User: The target is a ketosteroid isomerase homolog from Sphingomonadales.

Target sequence: MKKYQLSCALLIASLPAATPVAANHAAAEAMAADTRLIIDWGTAWKRHFEAGDTEKLRDMYEPDAVLMANGAPPKTGVDDILEFLGRNKKAGNQVTIDFANEDITIDGKYGYLTARYWMTITPPGARPINVMGRSFLVYKKGDDGRWRLWRDMDNQAPDVRAEDRPGR

Starting nanobody, numbered sequentially rather than by an antibody scheme: QVQLVESGGGLVQAGDSLRLSCAASGRTSSLFSMGWFRQAPGKERERVASIYLKYGITDYADSVKGRFTISRDNAKRTLYLQMNTLKPEDTAVYYCAAIARGKPQYWGQGTQVTVSS

The two are predicted to dock like this:
């Protein structure tokens, strides 16, 4: 038996260790990319909501989305949600809102977000109204790669303090 | 309980760099996100940068994108803000903040950054 056969066999031994690590990195990178998209979704939503530009919000929602605002009946379907979200512009109110995300979890085509919110509504010639609390949001990733809001629930929460607001 | 202590502020000239640090102590394993905020005199506090600790996802205010970099050293439990190409409008008290589920938001006491023309 020739020495070269033993030498070649010993040199070919180490492929498998790299493949599982590369697969785990790819999955983690995909989850990080989806988390980025949901964070950017929130930034865009805030901009459009504060401007009262509800038509730019339409493609940010699932057609069958449900909004469950604290103390109010649910808004079912994107049309009812956008009518509700546009109410301040229709009334001539100024509105600002800020968020602080507490957690974002990706599980396949679903994303789960817990965030604190601070909202100020200022009617024309009247004192501001401040509302704050916690939101729980469920997103779906469509076949087009876009994340859309599917379920939106919030309540007032005493641990969300006015002094913790990011923008003030 | 989490305690946050900022350092690294000072007086610099426009175009200079500074690196801010925020040492976190206490029960830091419960933190989900951290960030840097700033407040100039007579203005409201604004978000500068944030980091979501699970995947290290960063986010920046438009006014600092490309100039500032947030990062975290998990082993040292320290948050950093690298501020490059500083402008006079970056003059503010800079605050470190952190969020844990079910707790009030944690704040540091702040560090002054002054950028002269």
């Amino acid at each position: 038996m020739k020495k070269y056969q033993l030498s070649c066999a010993l040199l070919i031994a180490s492929l498998p260790a790299a493949t599982p690590v590369a697969a785990n990195h790819a999955a983690a990178e995909a989850m990080a990319a989806d988390t980025r998209l949901i964070i950017d979704w929130g930034t865009a939503w805030k901009r459009h909501f504060e401007a009262g530009d509800t038509e730019k919000l339409r493609d940010m929602y699932e057609p069958d989305a449900v909004l469950m605002a604290n103390g109010a009946p649910p808004k079912t379907g994107v049309d009812d949600i956008l009518e509700f979200l546009g109410r301040n512009k229709k009334a001539g109110n100024q509105v600002t809102i800020d968020f602080a995300n507490e957690d974002i979890t990706i599980d396949g085509k679903y994303g789960y977000l817990t965030a604190r919110y601070w909202m100020t509504i200022t009617p024309p010639g009247a004192r501001p109204i401040n509302v704050m609390g916690r939101s729980f949001l469920v997103y779906k990733k469509g076949d087009d790669g876009r994340w859309r809001l599917w379920r939106d629930m919030d309540n007032q929460a005493p641990d969300v303090r006015a002094e913790d607001r990011p923008g003030r | 309980q989490v305690q946050l202590v900022e350092s690294g502020g000072g007086l610099v000239q426009a175009g200079d760099s500074l690196r801010l640090s925020c040492a976190a102590s206490g029960r830091t394993s419960s933190l989900f996100s951290m960030g840097w905020f700033r407040q100039a005199p007579g203005k409201e506090r604004e978000r500068v940068a944030s980091i979501y600790l699970k995947y290290g996802i960063t986010d920046y205010a438009d006014s600092v994108k490309g100039r500032f970099t947030i990062s975290r050293d998990n082993a040292k439990r320290t948050l950093y803000l690298q501020m490059n190409t500083l402008k006079p409008e970056d003059t503010a008290v800079y605050y470190c903040a952190a969020i844990a589920r079910g707790k009030p938001q944690y704040w540091g006491q702040g560090t002054q950054v002054t950028v002269s023309s």

Reply: All structures and binding outcomes here are computed predictions, not experimental measurements.

User: Round 1 pairs T58G with P104I. Binder T58 has a backbone hydrogen bond to target R36, and binder P104 rests against target R161. Is binding lost?

Reply: Yes, predicted binding declines sharply, and no reliable pose emerges. Adding glycine and removing proline could both loosen the backbone, but their effects can't be separated. The starting design remains the running best.

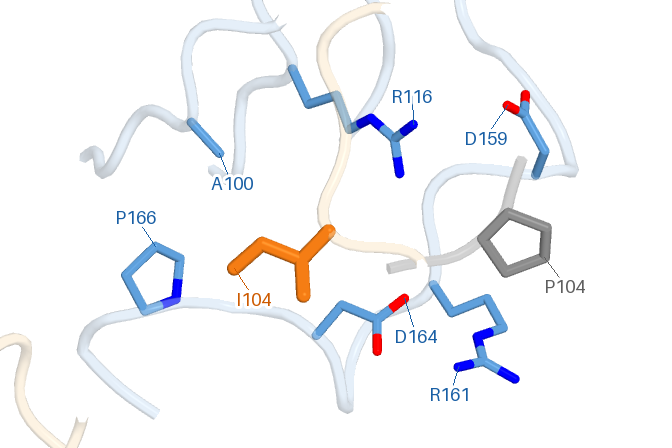
P104I, overlaid on the earlier pose, with the old side chain gray, the new one orange, and target A100, R116, D159, R161, D164 and P166 blue. Only one of the repeated predictions is pictured each time, with dashes for its possible hydrogen bonds; the text follows the consensus of the predictions, so the two can differ.

User: Binder S33 only grazes target N101. Which way does S33H shift affinity?

Reply: Downward; predicted affinity drops steeply, so serine stays. The variant has no trustworthy placement, perhaps because a histidine ring needs more room than this spot offers.

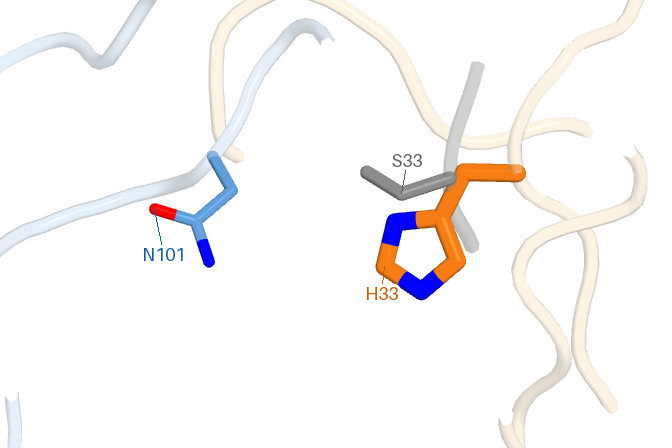
S33H beside target N101.

User: Binder I99, in CDR3, lies against target E102. Would you expect I99E to help?

Reply: No, it is expected to hinder engagement severely, and is dropped. The pose is uncertain, but a carboxylate placed beside the target's glutamate would probably be repelled.

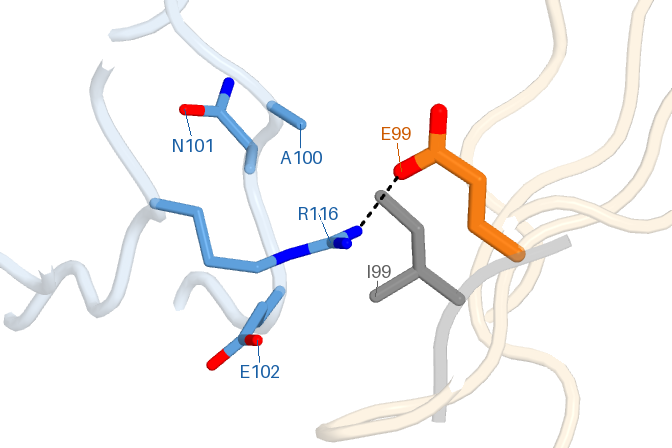
I99E with target A100, N101, E102 and R116.

User: Binder Y55, in CDR2, touches M31 and A32 on a target helix. Is binding impaired by Y55L?

Reply: Not at all; predicted binding is enhanced, making this the running best. Leucine keeps both contacts and plausibly suits these nonpolar neighbors. Elsewhere, binder F32 gains packing against target N101 and I104, while binder I57 loses target I39.

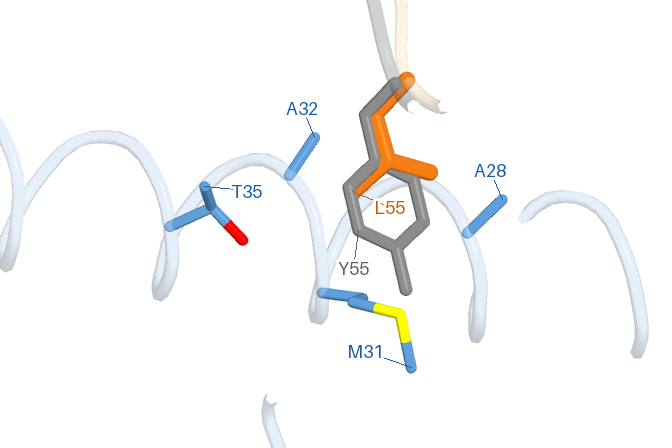
Y55L with target A28, M31, A32 and T35.

User: Estimate whether I99V, shortening the binder side chain against target E102, improves, impairs or maintains binding.

Reply: It likely maintains binding, according to the prediction. Valine still meets target E102, suggesting that a slightly smaller branched side chain suffices. The running best keeps isoleucine.

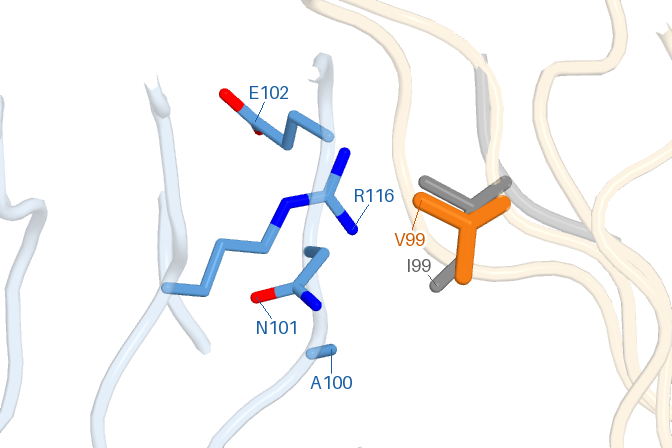
I99V with target A100, N101, E102 and R116.

User: Binder R101 packs against target D103 and forms a salt bridge with it. Is binding lost with R101P?

Reply: No, predicted binding improves, and R101P joins the running best. Proline gives up the bridge and merely brushes target E102, but binder G102 gains a backbone hydrogen bond to that glutamate. Proline may hold CDR3 in a shape that favors this bond.

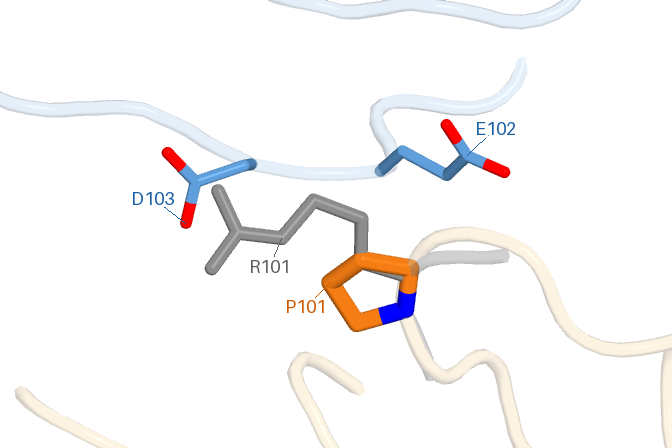
R101P with target E102 and D103.

User: Binder Y52 touches target I39 and hydrogen-bonds to target N101, while binder P101 skims target E102. Predict how Y52L with P101Y shifts affinity.

Reply: Far downward in the prediction, so neither is kept. No dependable pose results. Losing tyrosine's hydrogen bond or proline's rigidity could each be responsible.

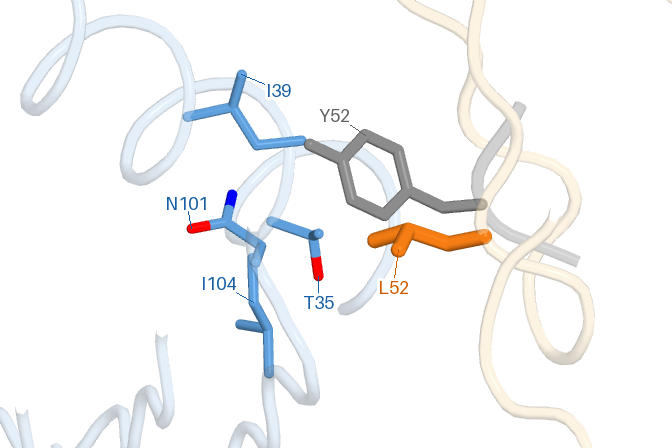
Y52L with target T35, I39, N101 and I104.

User: Binder D59 forms a salt bridge with target R36. Would you expect D59A to help?

Reply: No, modelled engagement seems unaffected. Alanine makes no lasting target contact, so the bridge apparently adds little, perhaps because water competes for those charges. The running best retains D59.

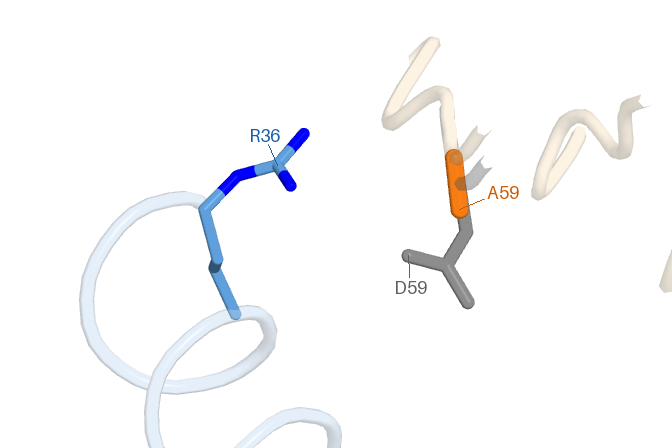
D59A beside target R36.

User: Binder L55 contacts target M31 and A32, and binder I57 contacts target A32 and T35. Is binding impaired by L55I with I57L?

Reply: Yes, it is predicted to be impaired, and the pair is set aside. Binder I55 now meets target A32 and T35, binder L57 meets target R36, and binder F37 loses target P166. Since the swap preserves nonpolar character, the position of the branch probably matters at one or both sites.

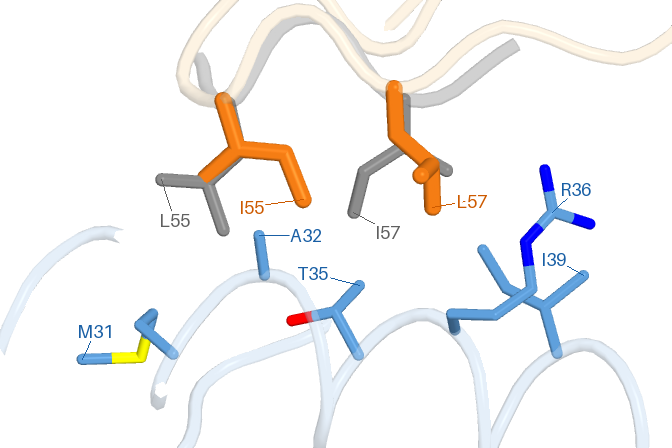
I57L and L55I with target M31, A32, T35, R36 and I39.

User: Estimate the effect of I57D alone, replacing the binder isoleucine against target A32 and T35.

Reply: It likely impairs binding, with a large predicted loss, so isoleucine stays. No credible pose is found. Burying a charge against this part of the helix would presumably be costly.

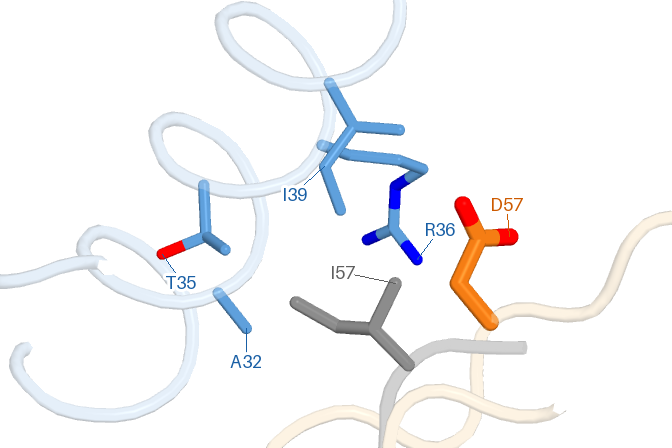
I57D with target A32, T35, R36 and I39.

User: Back at binder I99, which leans on target E102, is binding lost with I99S?

Reply: Yes, computed binding declines, leaving the running best unchanged. The serine and binder Q105 gain hydrogen bonds to target R116, while binder A100 and K103 lose their backbone bonds to it. The new polar contacts seem not to repay the lost packing and backbone bonds.

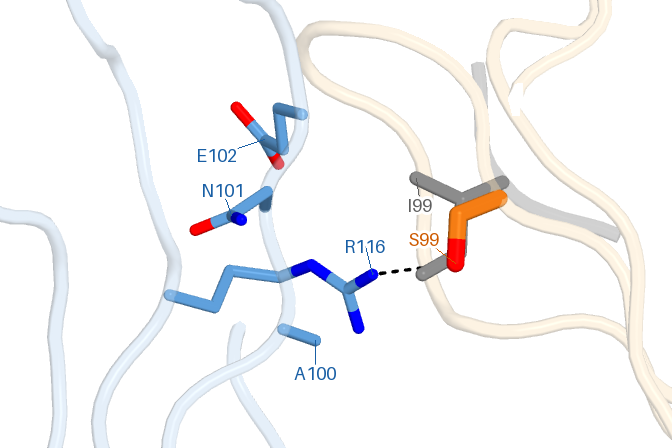
I99S with target A100, N101, E102 and R116.

User: Predict the direction for I99F, at that same contact with target E102.

Reply: Downward; affinity is expected to drop, so I99 is retained. Phenylalanine lies against target A100 instead, and binder Q105 gains contact with target W118. The ring may be too bulky to sit where isoleucine and valine fit.

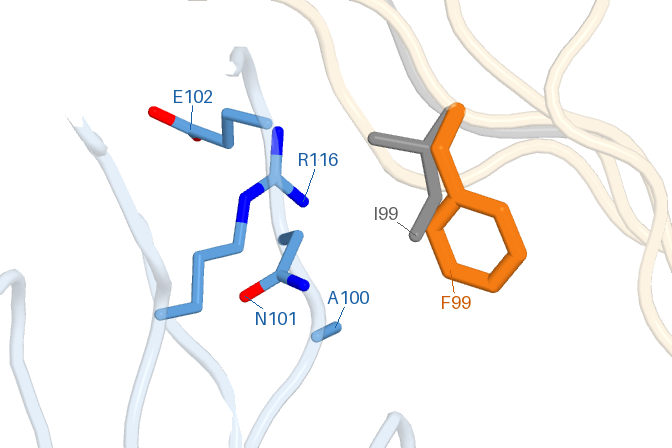
I99F with target A100, N101, E102 and R116.

User: Binder L55 touches target M31 and A32, and binder G102 bonds through its backbone to target E102. Would you expect L55Y with G102F to help?

Reply: Yes, the pair is predicted to help and becomes the running best. Binder Y55 covers target M31, A32 and T35. Binder F102 keeps the backbone bond and adds packing against target E102 and T114, while binder I57 gains target R36 and I39. Leucine earlier beat tyrosine at 55, so the new ring covering the target's strands may be the benefit, but this round doesn't isolate it.

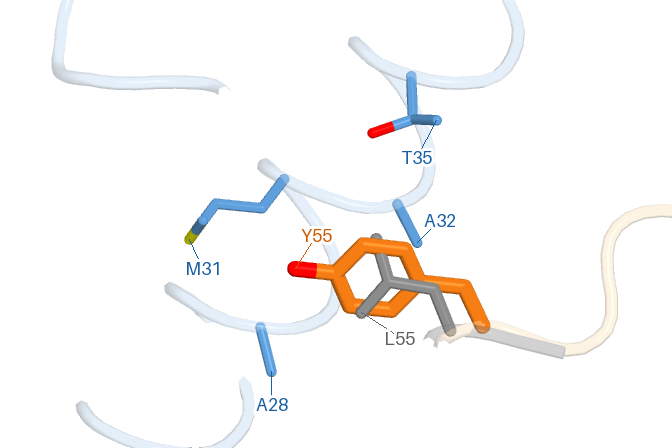
L55Y with target A28, M31, A32 and T35.

User: Binder Y55 now spans target M31, A32 and T35, and binder K103 has a backbone bond to target R116. Is binding impaired by Y55Q with K103S?

Reply: Yes, modelled binding weakens, and neither mutation carries forward. Glutamine reaches only target T35, serine preserves the backbone bond, and packing is lost between binder E44 and target R168 and between binder F102 and target E102. Reduced nonpolar coverage of the helix is a plausible cause, though K103S may contribute.

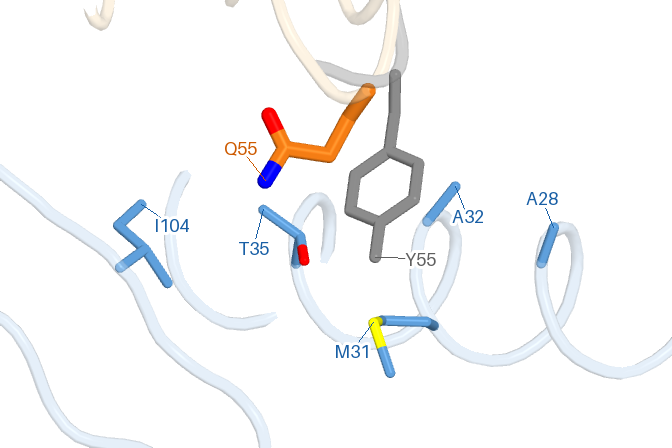
Y55Q with target A28, M31, A32, T35 and I104.

User: The backbones of binder A100 and F102 bond to target R116 and E102 respectively, and the phenyl ring covers target E102 and T114. Estimate the effect of A100P with F102S.

Reply: The prediction is impaired binding, so the running best stands. Proline keeps the bond to target R116, but serine only grazes target R116 and D159. Some contacts appear elsewhere, while others vanish, including binder Y52's bond to target N101. Either the missing ring or a stiffened loop could explain the decline.

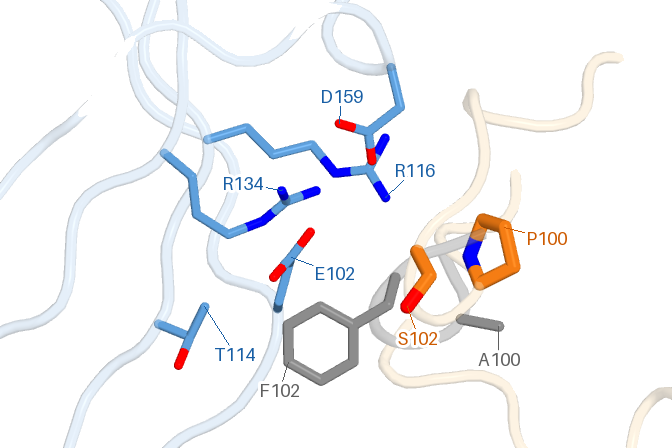
F102S and A100P with target E102, T114, R116, R134 and D159.

User: Binder F32, in CDR1, lies along the target strand from N101 to I104. Is binding lost with F32Y?

Reply: Yes, predicted binding declines, and phenylalanine stays. Tyrosine keeps the other strand contacts but trades packing against target I104 for a hydrogen bond to its backbone. Binder E44 also loses packing with target R168. The new bond may not repay stripping water from the hydroxyl.

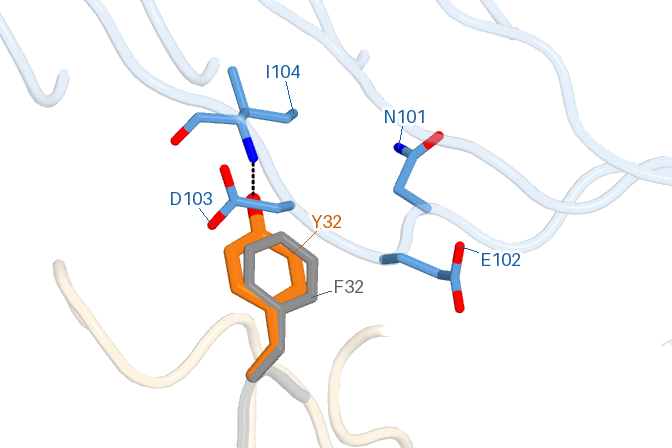
F32Y with target N101, E102, D103 and I104.

User: Binder I57 now sits against target T35, R36 and I39. Which way does I57S shift affinity?

Reply: Sharply downward in the prediction, so it isn't adopted. Serine hydrogen-bonds to the backbone of target A32, and binder F102 gains target R134, but neither appears to replace isoleucine's nonpolar fit against the helix.

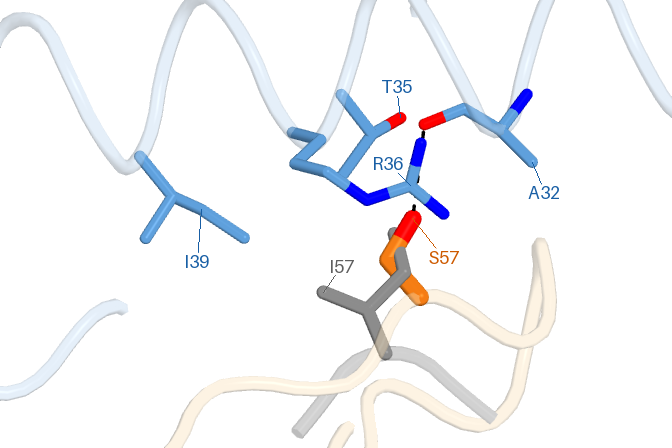
I57S with target A32, T35, R36 and I39.

User: Which design is best overall?

Reply: The one from round 13. With position 55 back to tyrosine, it differs from the start only by R101P and G102F. It is predicted to bind far better than the start, with moderate confidence in the modelled interface.

Its sequence: QVQLVESGGGLVQAGDSLRLSCAASGRTSSLFSMGWFRQAPGKERERVASIYLKYGITDYADSVKGRFTISRDNAKRTLYLQMNTLKPEDTAVYYCAAIAPFKPQYWGQGTQVTVSS

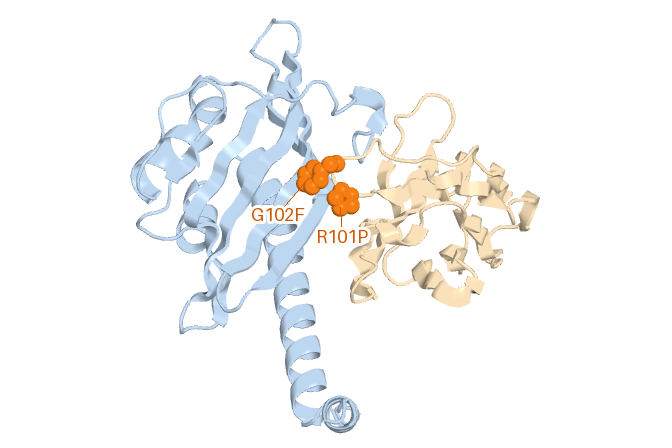
The whole final complex, with the target pale blue, the binder pale orange, and the side chains of binder P101 and F102 as orange spheres.

User: What does this target want from a binder?

Reply: Along the target helix from M31 to I39, the predictions favor nonpolar packing from CDR2: isoleucine at 57, leucine or tyrosine at 55, and Y52, which also hydrogen-bonds to target N101.

Over the target's strands, they favor phenylalanine at binder 32, isoleucine or valine at 99, proline at 101 and probably phenylalanine at 102. The CDR3 backbone supplies hydrogen bonds to target E102, R116 and R161, whereas the starting salt bridges to target R36 and D103 appear dispensable. Binder framework residues F37, E44, R45 and W107 meet the target between E163 and R168, though no mutation tests them.

The predictions argue against serine or an acidic residue at binder 57 or 99, histidine at 33, phenylalanine at 99 and tyrosine at 32. At binder 32, 57 and 99, they favor keeping well-fitted packing over trading it for a side-chain hydrogen bond.